Interviewer: What surface of the target does this binder cover?

Designer: The target is an HD domain-containing protein from Eubacteriales. The binder, a 71-residue minibinder, lays two helices across a target helix that exposes charged side chains and a leucine, and reaches the loops beside it. All structures and binding outcomes here come from a prediction model rather than from measurement.

Interviewer: The target sequence is: MERINKIINSQEYIDWLSKINQSEKNRIFCGHSFSHLLDVARIMYLETLTKGYDYSQELVYSAALLHDIGRSIEYSAGADHAREGAVIAKKLLEDAGFSRHEVDEITLAIANHNAKDTSHTLSQLLQFADKKSRNCFLCSAQAQCNWKQQDKNMEVTL

The starting binder is: WDEVVRRLDEALDSASDALEAAEQTRDEEGETPEINDIIRRLQNILMPLYNAYHIARRKEREARRAAGLPQ

Predicted starting complex, target first:
């Protein structure tokens, strides 16, 4: 995973994370720390292996570690973080030497990670892992959370 | 399976080229309902193409393993 490690160690990526963390310092709901992104990546790849999908670890981790990068613009400018995140991610991935198909599929997954009824398997995996990464049973804001009760993670399953 | 993978790879290239052209047109000439609709439809076309491509690649890899060919 040399290429994605090049991105996450870059000053540009660290700066985007710092902006997100600063904007979320008073947030009572689920945050978007690097620890969260890494949990998403691990769950996403575990599911990839369990289901036998043909995705490399680097492709899966790249989608997970980049999927919320657009929140930095959403907090500052009110833009849609999935669409804007896909634009930012495209540049980072191209500069790190990802192939066209890799860039296009990762950015498609990022752009659609909040979309309902996506048919794209990688987007579905990302959505699944993003939801499963949350420890709702420990959340102090659980009662105020707008998730359906059946969707909240009240047990350890992954 | 190698021919199916090759043909799907070509289809992905063509659809991606069309999407890039549509996005460039939107960026240069401005958003319209028509260009936004075309972009949305192309994205929806790419989704099942990627799914099929990955299925075909898995089958090609399995066929090579069964024949003792390099992975």
């Amino acid at each position: 995973m040399e290429r994605i490690n090049k991105i996450i160690n870059s000053q540009e990526y660290i700066d985007w994370l710092s902006k997100i963390n600063q904007s979320e310092k008073n947030r009572i709901f689920c945050g978007h720390s690097f620890s969260h992104l890494l949990d998403v990546a691990r769950i996403m790849y575990l599911e990839t292996l369990t289901k036998g999908y043909d995705y490399s670890q680097e492709l899966v981790y790249s989608a997970a570690l980049l999927h919320d990068i657009g929140r930095s613009i959403e907090y500052s400018a009110g833009a849609d973080h999935a669409r804007e995140g896909a634009v930012i991610a495209k540049k980072l991935l191209e500069d790190a030497g990802f192939s066209r198909h890799e860039v296009d599929e990762i950015t498609l997954a990022i752009a659609n990670h909040n979309a309902k009824d996506t048919s794209h398997t990688l987007s579905q995996l990302l959505q699944f892992a993003d939801k499963k990464s949350r420890n709702c049973f420990l959340c102090s804001a659980q009662a105020q959370c707008n998730w359906k009760q059946q969707d909240k993670n009240m047990e350890v399953t992954l | 399976w190698d021919e199916v993978v090759r043909r799907l790879d070509e289809a992905l290239d063509s659809a991606s080229d069309a999407l890039e052209a549509a996005e460039q047109t939107r960026d240069e000439e401005g958003e319209t309902p028509e260009i936004n609709d075309i972009i949305r439809r192309l994205q929806n076309i790419l989704m099942p193409l990627y799914n099929a491509y990955h299925i075909a690649r898995r089958k090609e890899r399995e066929a090579r393993r069964a024949a003792g060919l390099p992975q």

Each mutant is built on the best design so far, the template. What does L46→F/H54→Y do?

Designer: It is predicted to weaken binding. On the binder's second helix, L46 grazes target L108, while H54 hydrogen-bonds to target E105 and the backbone of target D54 and rests against target Y55. Larger rings may fit poorly, but the mutant has no reliable pose to show it.

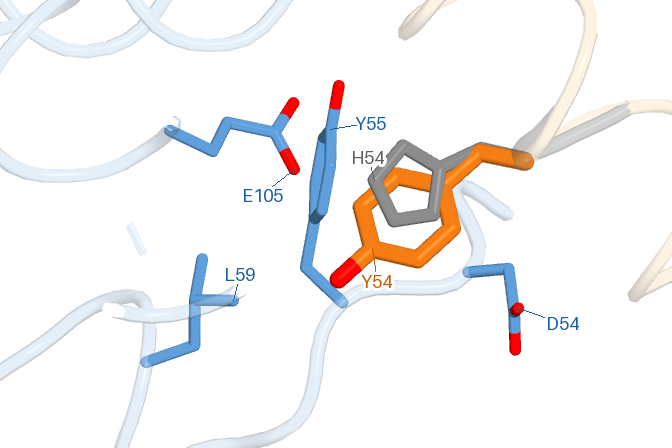
H54→Y overlaid on the template's pose near target D54, Y55 and E105, with the old side chain gray, the new one orange and target residues blue. Throughout, dashed lines are the polar contacts of just the one model drawn; only those that persist from model to model count as bonds in the text.

Interviewer: And D13→M/N51→R?

Designer: A predicted loss. Binder D13, on the first helix, hydrogen-bonds to target H101, and binder N51 to target S119 and T121. The new contacts are uncertain, though a long arginine may struggle to reproduce a short amide's bonds to the target backbone.

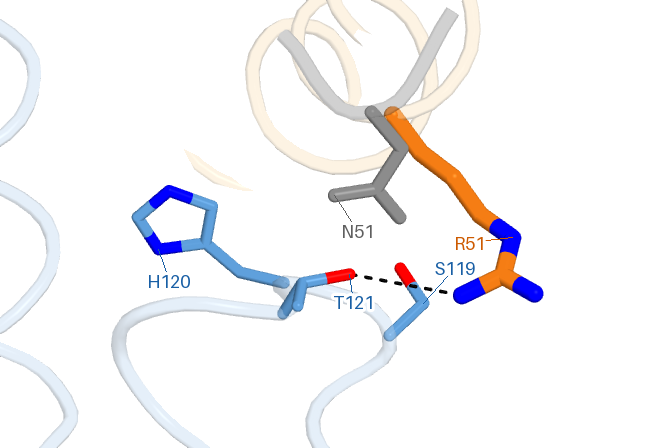
N51→R beside target S119, H120 and T121.

Interviewer: How does Y50→N/R58→N fare?

Designer: It is inferior by the score. Binder Y50 lies against target E105 and L108, while binder R58 only brushes target G52 and D54. Asparagine may be too short to fill the tyrosine's place, but the mutant cannot be placed with confidence.

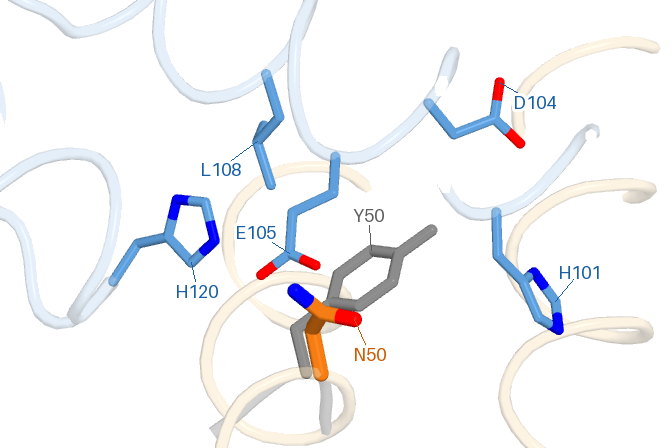
Y50→N overlaid on the template's pose, with target E105, L108 and H120.

Interviewer: What about I38→V/Y50→Q?

Designer: A predicted gain, and this becomes the template. Binder Q50 gives up the tyrosine's contact with target L108 but stays against E105 and adds a hydrogen bond to H120. Binder L46 now settles onto that leucine, although binder D9 loses its bond to target H101. Position 38 has no lasting target contact either way, so glutamine is the easier explanation, but the two edits are not separated.

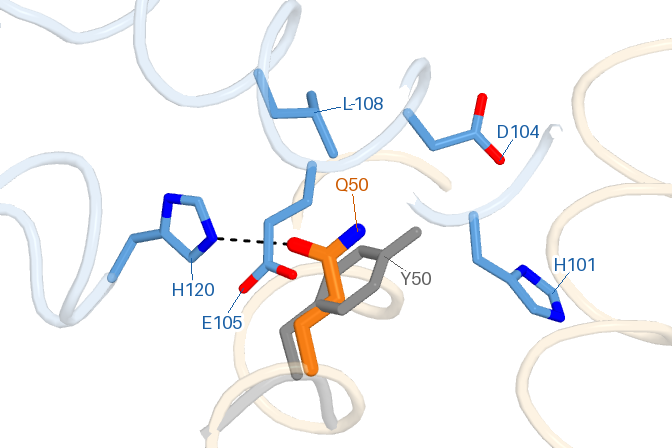
Y50→Q among target E105, L108 and H120.

Interviewer: What happens with Q50→K/R57→I?

Designer: The modelled interaction gets much weaker. The edits replace the amide that bonds to target H120 and remove binder R57's salt bridge to target D54. Either could matter, and no dependable pose emerges.

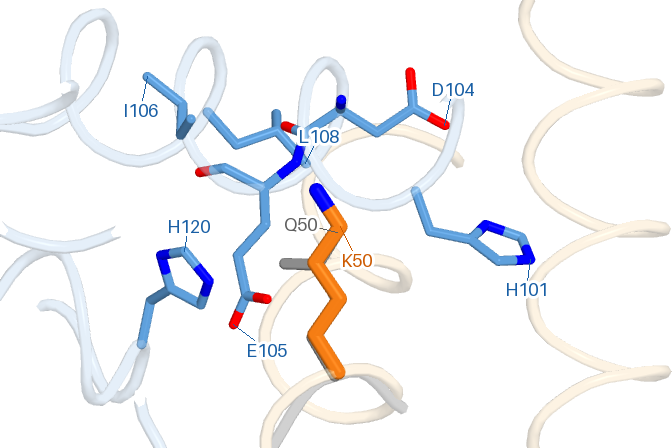
Q50→K overlaid on the template's pose, near target E105, L108 and H120.

Interviewer: And D17→G/L46→A?

Designer: That is predicted to be very damaging. In the template, D17 forms a salt bridge with target R100, and L46 covers target L108. The mutant's placement is unclear, but both edits cut away contacting atoms, and glycine also tends to destabilize helices.

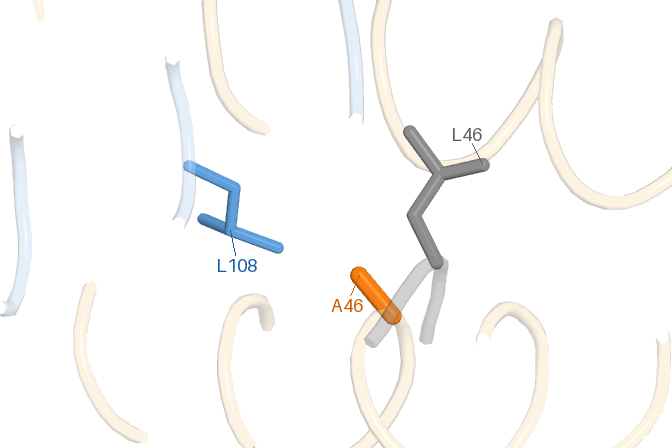
L46→A opposite target L108.

Interviewer: What does D13→E/L46→S give?

Designer: A large predicted loss, with no trustworthy pose. Binder D13 engages target R100 and H101 in the template. Glutamate keeps its charge with a longer reach, while serine puts a small polar group opposite target L108. Losing hydrophobic contact is a plausible cause, though L46 is not changed alone.

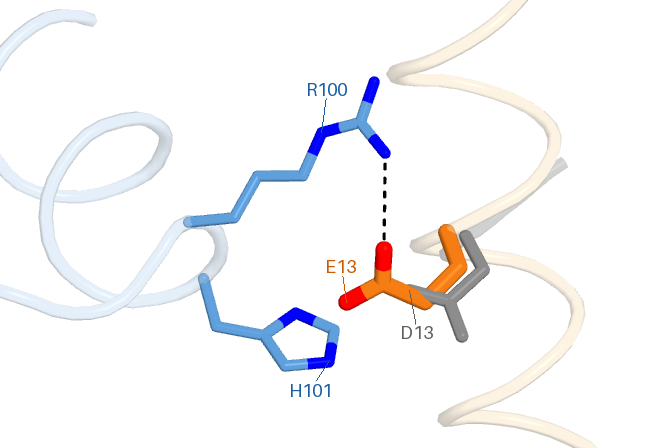
D13→E beside target R100 and H101.

Interviewer: How about D17→S/H54→D?

Designer: It is far inferior by the score. Serine cannot keep the salt bridge to target R100, and the binder's new aspartate would face the target's acidic D54 and E105, where histidine donates hydrogen bonds. Repulsion is a reasonable inference, though the mutant's contacts are unresolved.

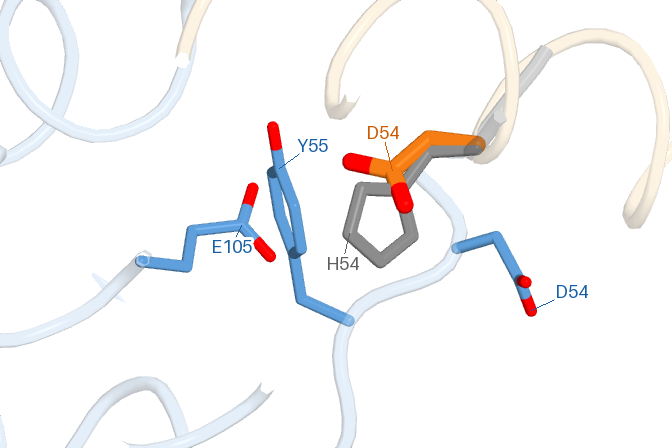
Binder H54→D overlaid on the template's pose, with target D54, Y55 and E105.

Interviewer: And D13→Y/E23→D?

Designer: The pair is predicted to be tolerated, with no real change, so the template stays. Binder Y13 lies against target R100 and H101 in place of aspartate's polar bonds, and position 23 loses a glancing touch with target K90. Binder E20 switches its salt bridge from target R100 to K90. The gains and losses may cancel.

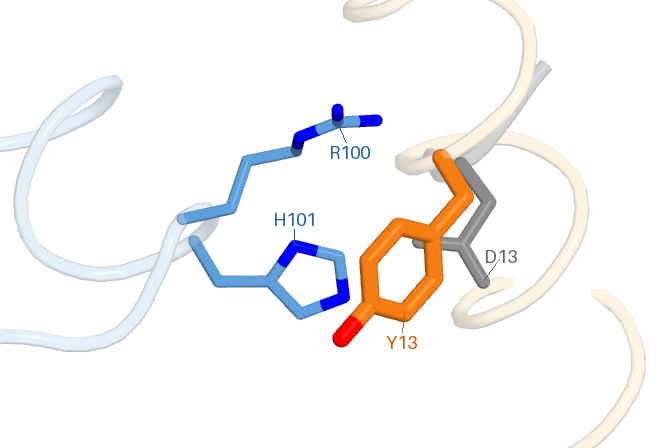
D13→Y with target R100 and H101.

Interviewer: What comes of V4→T/Q43→E?

Designer: It is predicted to strengthen binding, and both edits carry forward. Binder E43 keeps glutamine's contact with target L108 and adds a salt bridge to target R83. Much the same shape with a complementary charge probably suits this spot. Position 4 makes no steady contact, though its contribution cannot be excluded.

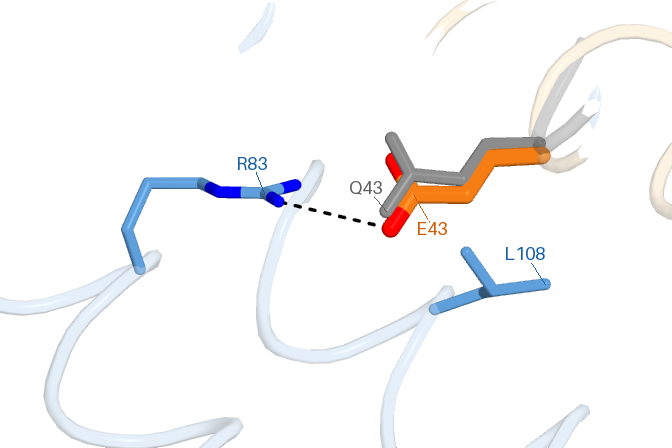
Q43→E near target R83 and L108.

Interviewer: How does L12→F/R61→M compare?

Designer: It is predicted to weaken binding greatly. Binder L12 only skims target H101, and binder R61 forms a salt bridge with target D54. Phenylalanine might crowd the histidine and methionine lacks the charge, but there is no firm pose to decide between them.

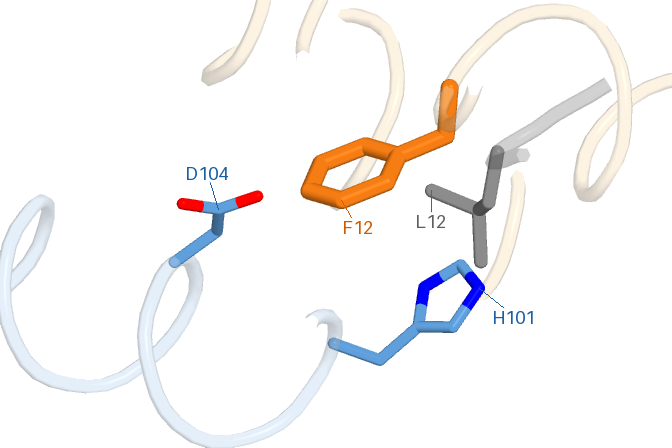
L12→F near target H101 and D104.

Interviewer: What about D2→E/E60→R?

Designer: This mutant is superior by the score and becomes the template. The edits lengthen an acidic side chain on the binder's first helix and reverse a charge on its second. Neither position holds a lasting target contact before or after, and binder H54 even loses a hydrogen bond to target D54. The contacts do not explain this result.

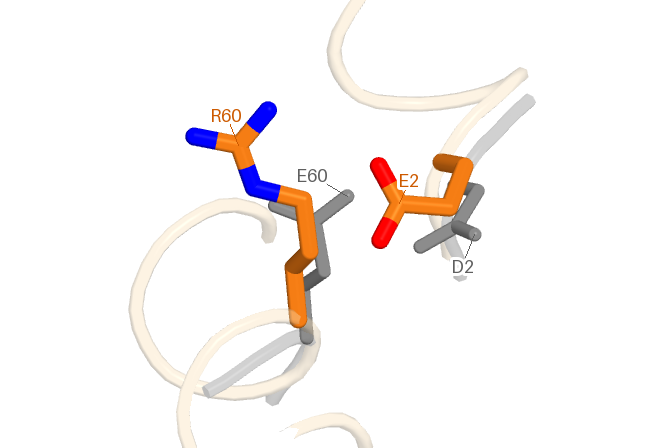
D2→E/E60→R, with no target residue close enough to draw.

Interviewer: How does D13→R/Q50→R do?

Designer: The modelled interaction becomes far weaker. Binder D13 pairs with target R100, so arginine there would put like charges together. At position 50, arginine may be too long to preserve the bond to target H120. Both ideas are inferences, as the mutant has no settled placement.

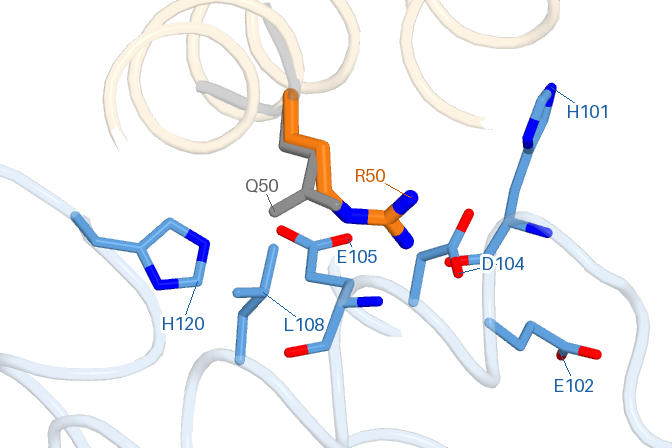
Q50→R overlaid on the template's pose, among target E105, L108 and H120.

Interviewer: And P48→E/H54→R?

Designer: A large predicted gain, giving a new template. Binder R54 keeps histidine's contacts with target Y55 and the D54 backbone, and forms salt bridges to target D54 and E105. Binder E48 adds a hydrogen bond to target S119 where proline has no steady contact, and removing proline may also steady the helix. Both edits could contribute.

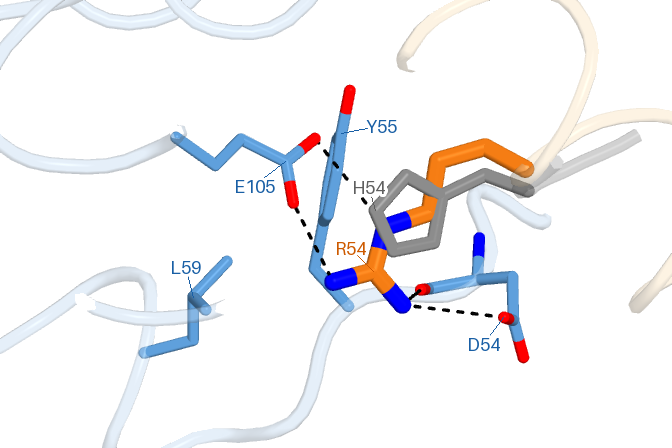
Binder H54→R with target D54, Y55 and E105.

Interviewer: What does Q50→Y/R54→H do?

Designer: It is predicted to be damaging, so the template stays. Both positions return to their starting residues. Binder Y50 bonds to the backbone of target H101 instead of to H120, and binder H54 retains hydrogen bonds but lacks arginine's salt bridges. Since E48 remains, this supports Q50 and R54 as a pair.

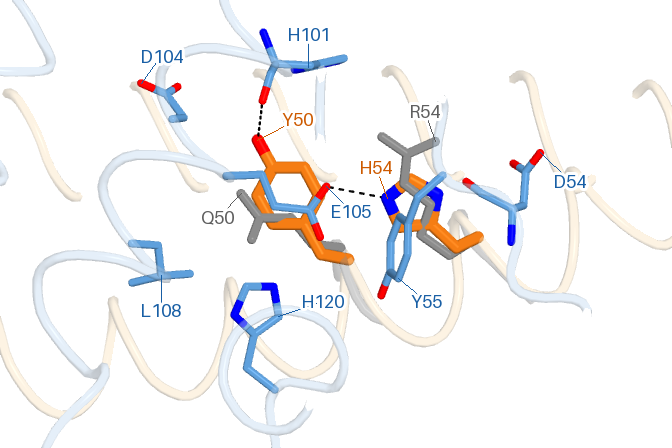
Q50→Y/R54→H with target D54, Y55, H101, E105 and H120.

Interviewer: And D9→E/R58→K?

Designer: Predicted binding is about level, and the edits are not kept. Binder E9 rests against target H101 where aspartate hydrogen-bonds to it, while binder K58 turns a faint contact into a bond with the backbone of target G52. Binder D13 also picks up a bond to target H101, without any clear net benefit.

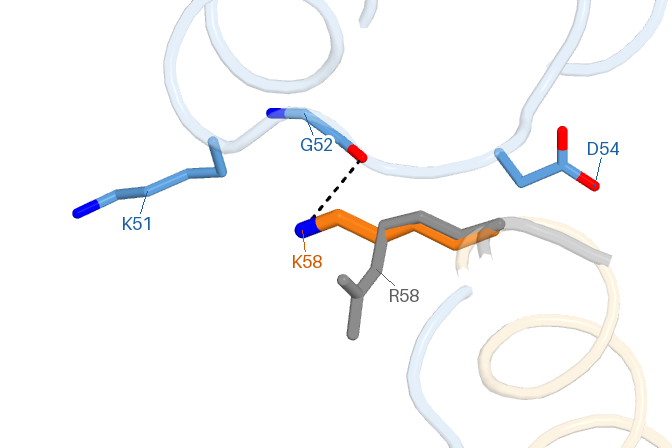
R58→K beside target K51, G52 and D54.

Interviewer: Which design comes out best overall?

Designer: The one carrying D2→E/V4→T/I38→V/Q43→E/P48→E/Y50→Q/H54→R/E60→R. It is far superior to the start by the score, and its interface is confidently predicted.

Its sequence is: WEETVRRLDEALDSASDALEAAEQTRDEEGETPEINDVIRRLENILMELQNAYRIARRKRREARRAAGLPQ

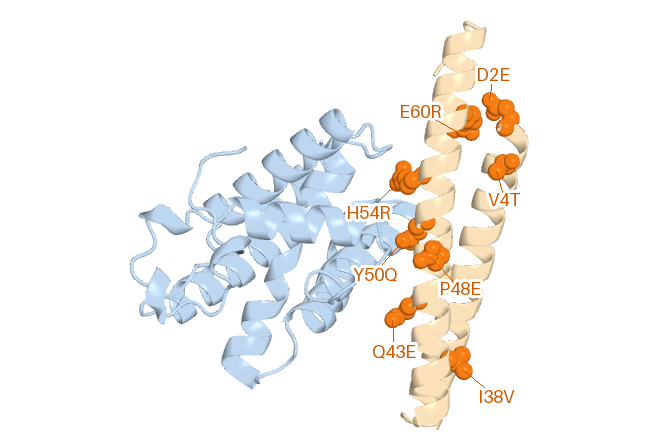
The final complex, with the target pale blue, the binder pale orange and side chains that differ from the start as orange spheres.

Interviewer: What does this target want from a binder?

Designer: The predictions favor matched charges around a small hydrophobic centre. On the binder's first helix, acidic D13, D17 and E20 surround target R100, with S16 bonding to target R100 and D104. On the second, binder E43 meets target R83, while binder L46 and M47 cover target L108. Polar E48, Q50 and N51 on the binder bond to the target's S119 to T121 stretch. Binder arginines 54, 57 and 61 gather at target D54, the first also reaching target E105.

Because the edits come in pairs, the warnings are tentative. The predictions disfavor mutants that shrink binder L46, put lysine or arginine at 50, remove D17, R57 or R61, or set like charges face to face, as with arginine at 13 or aspartate at 54.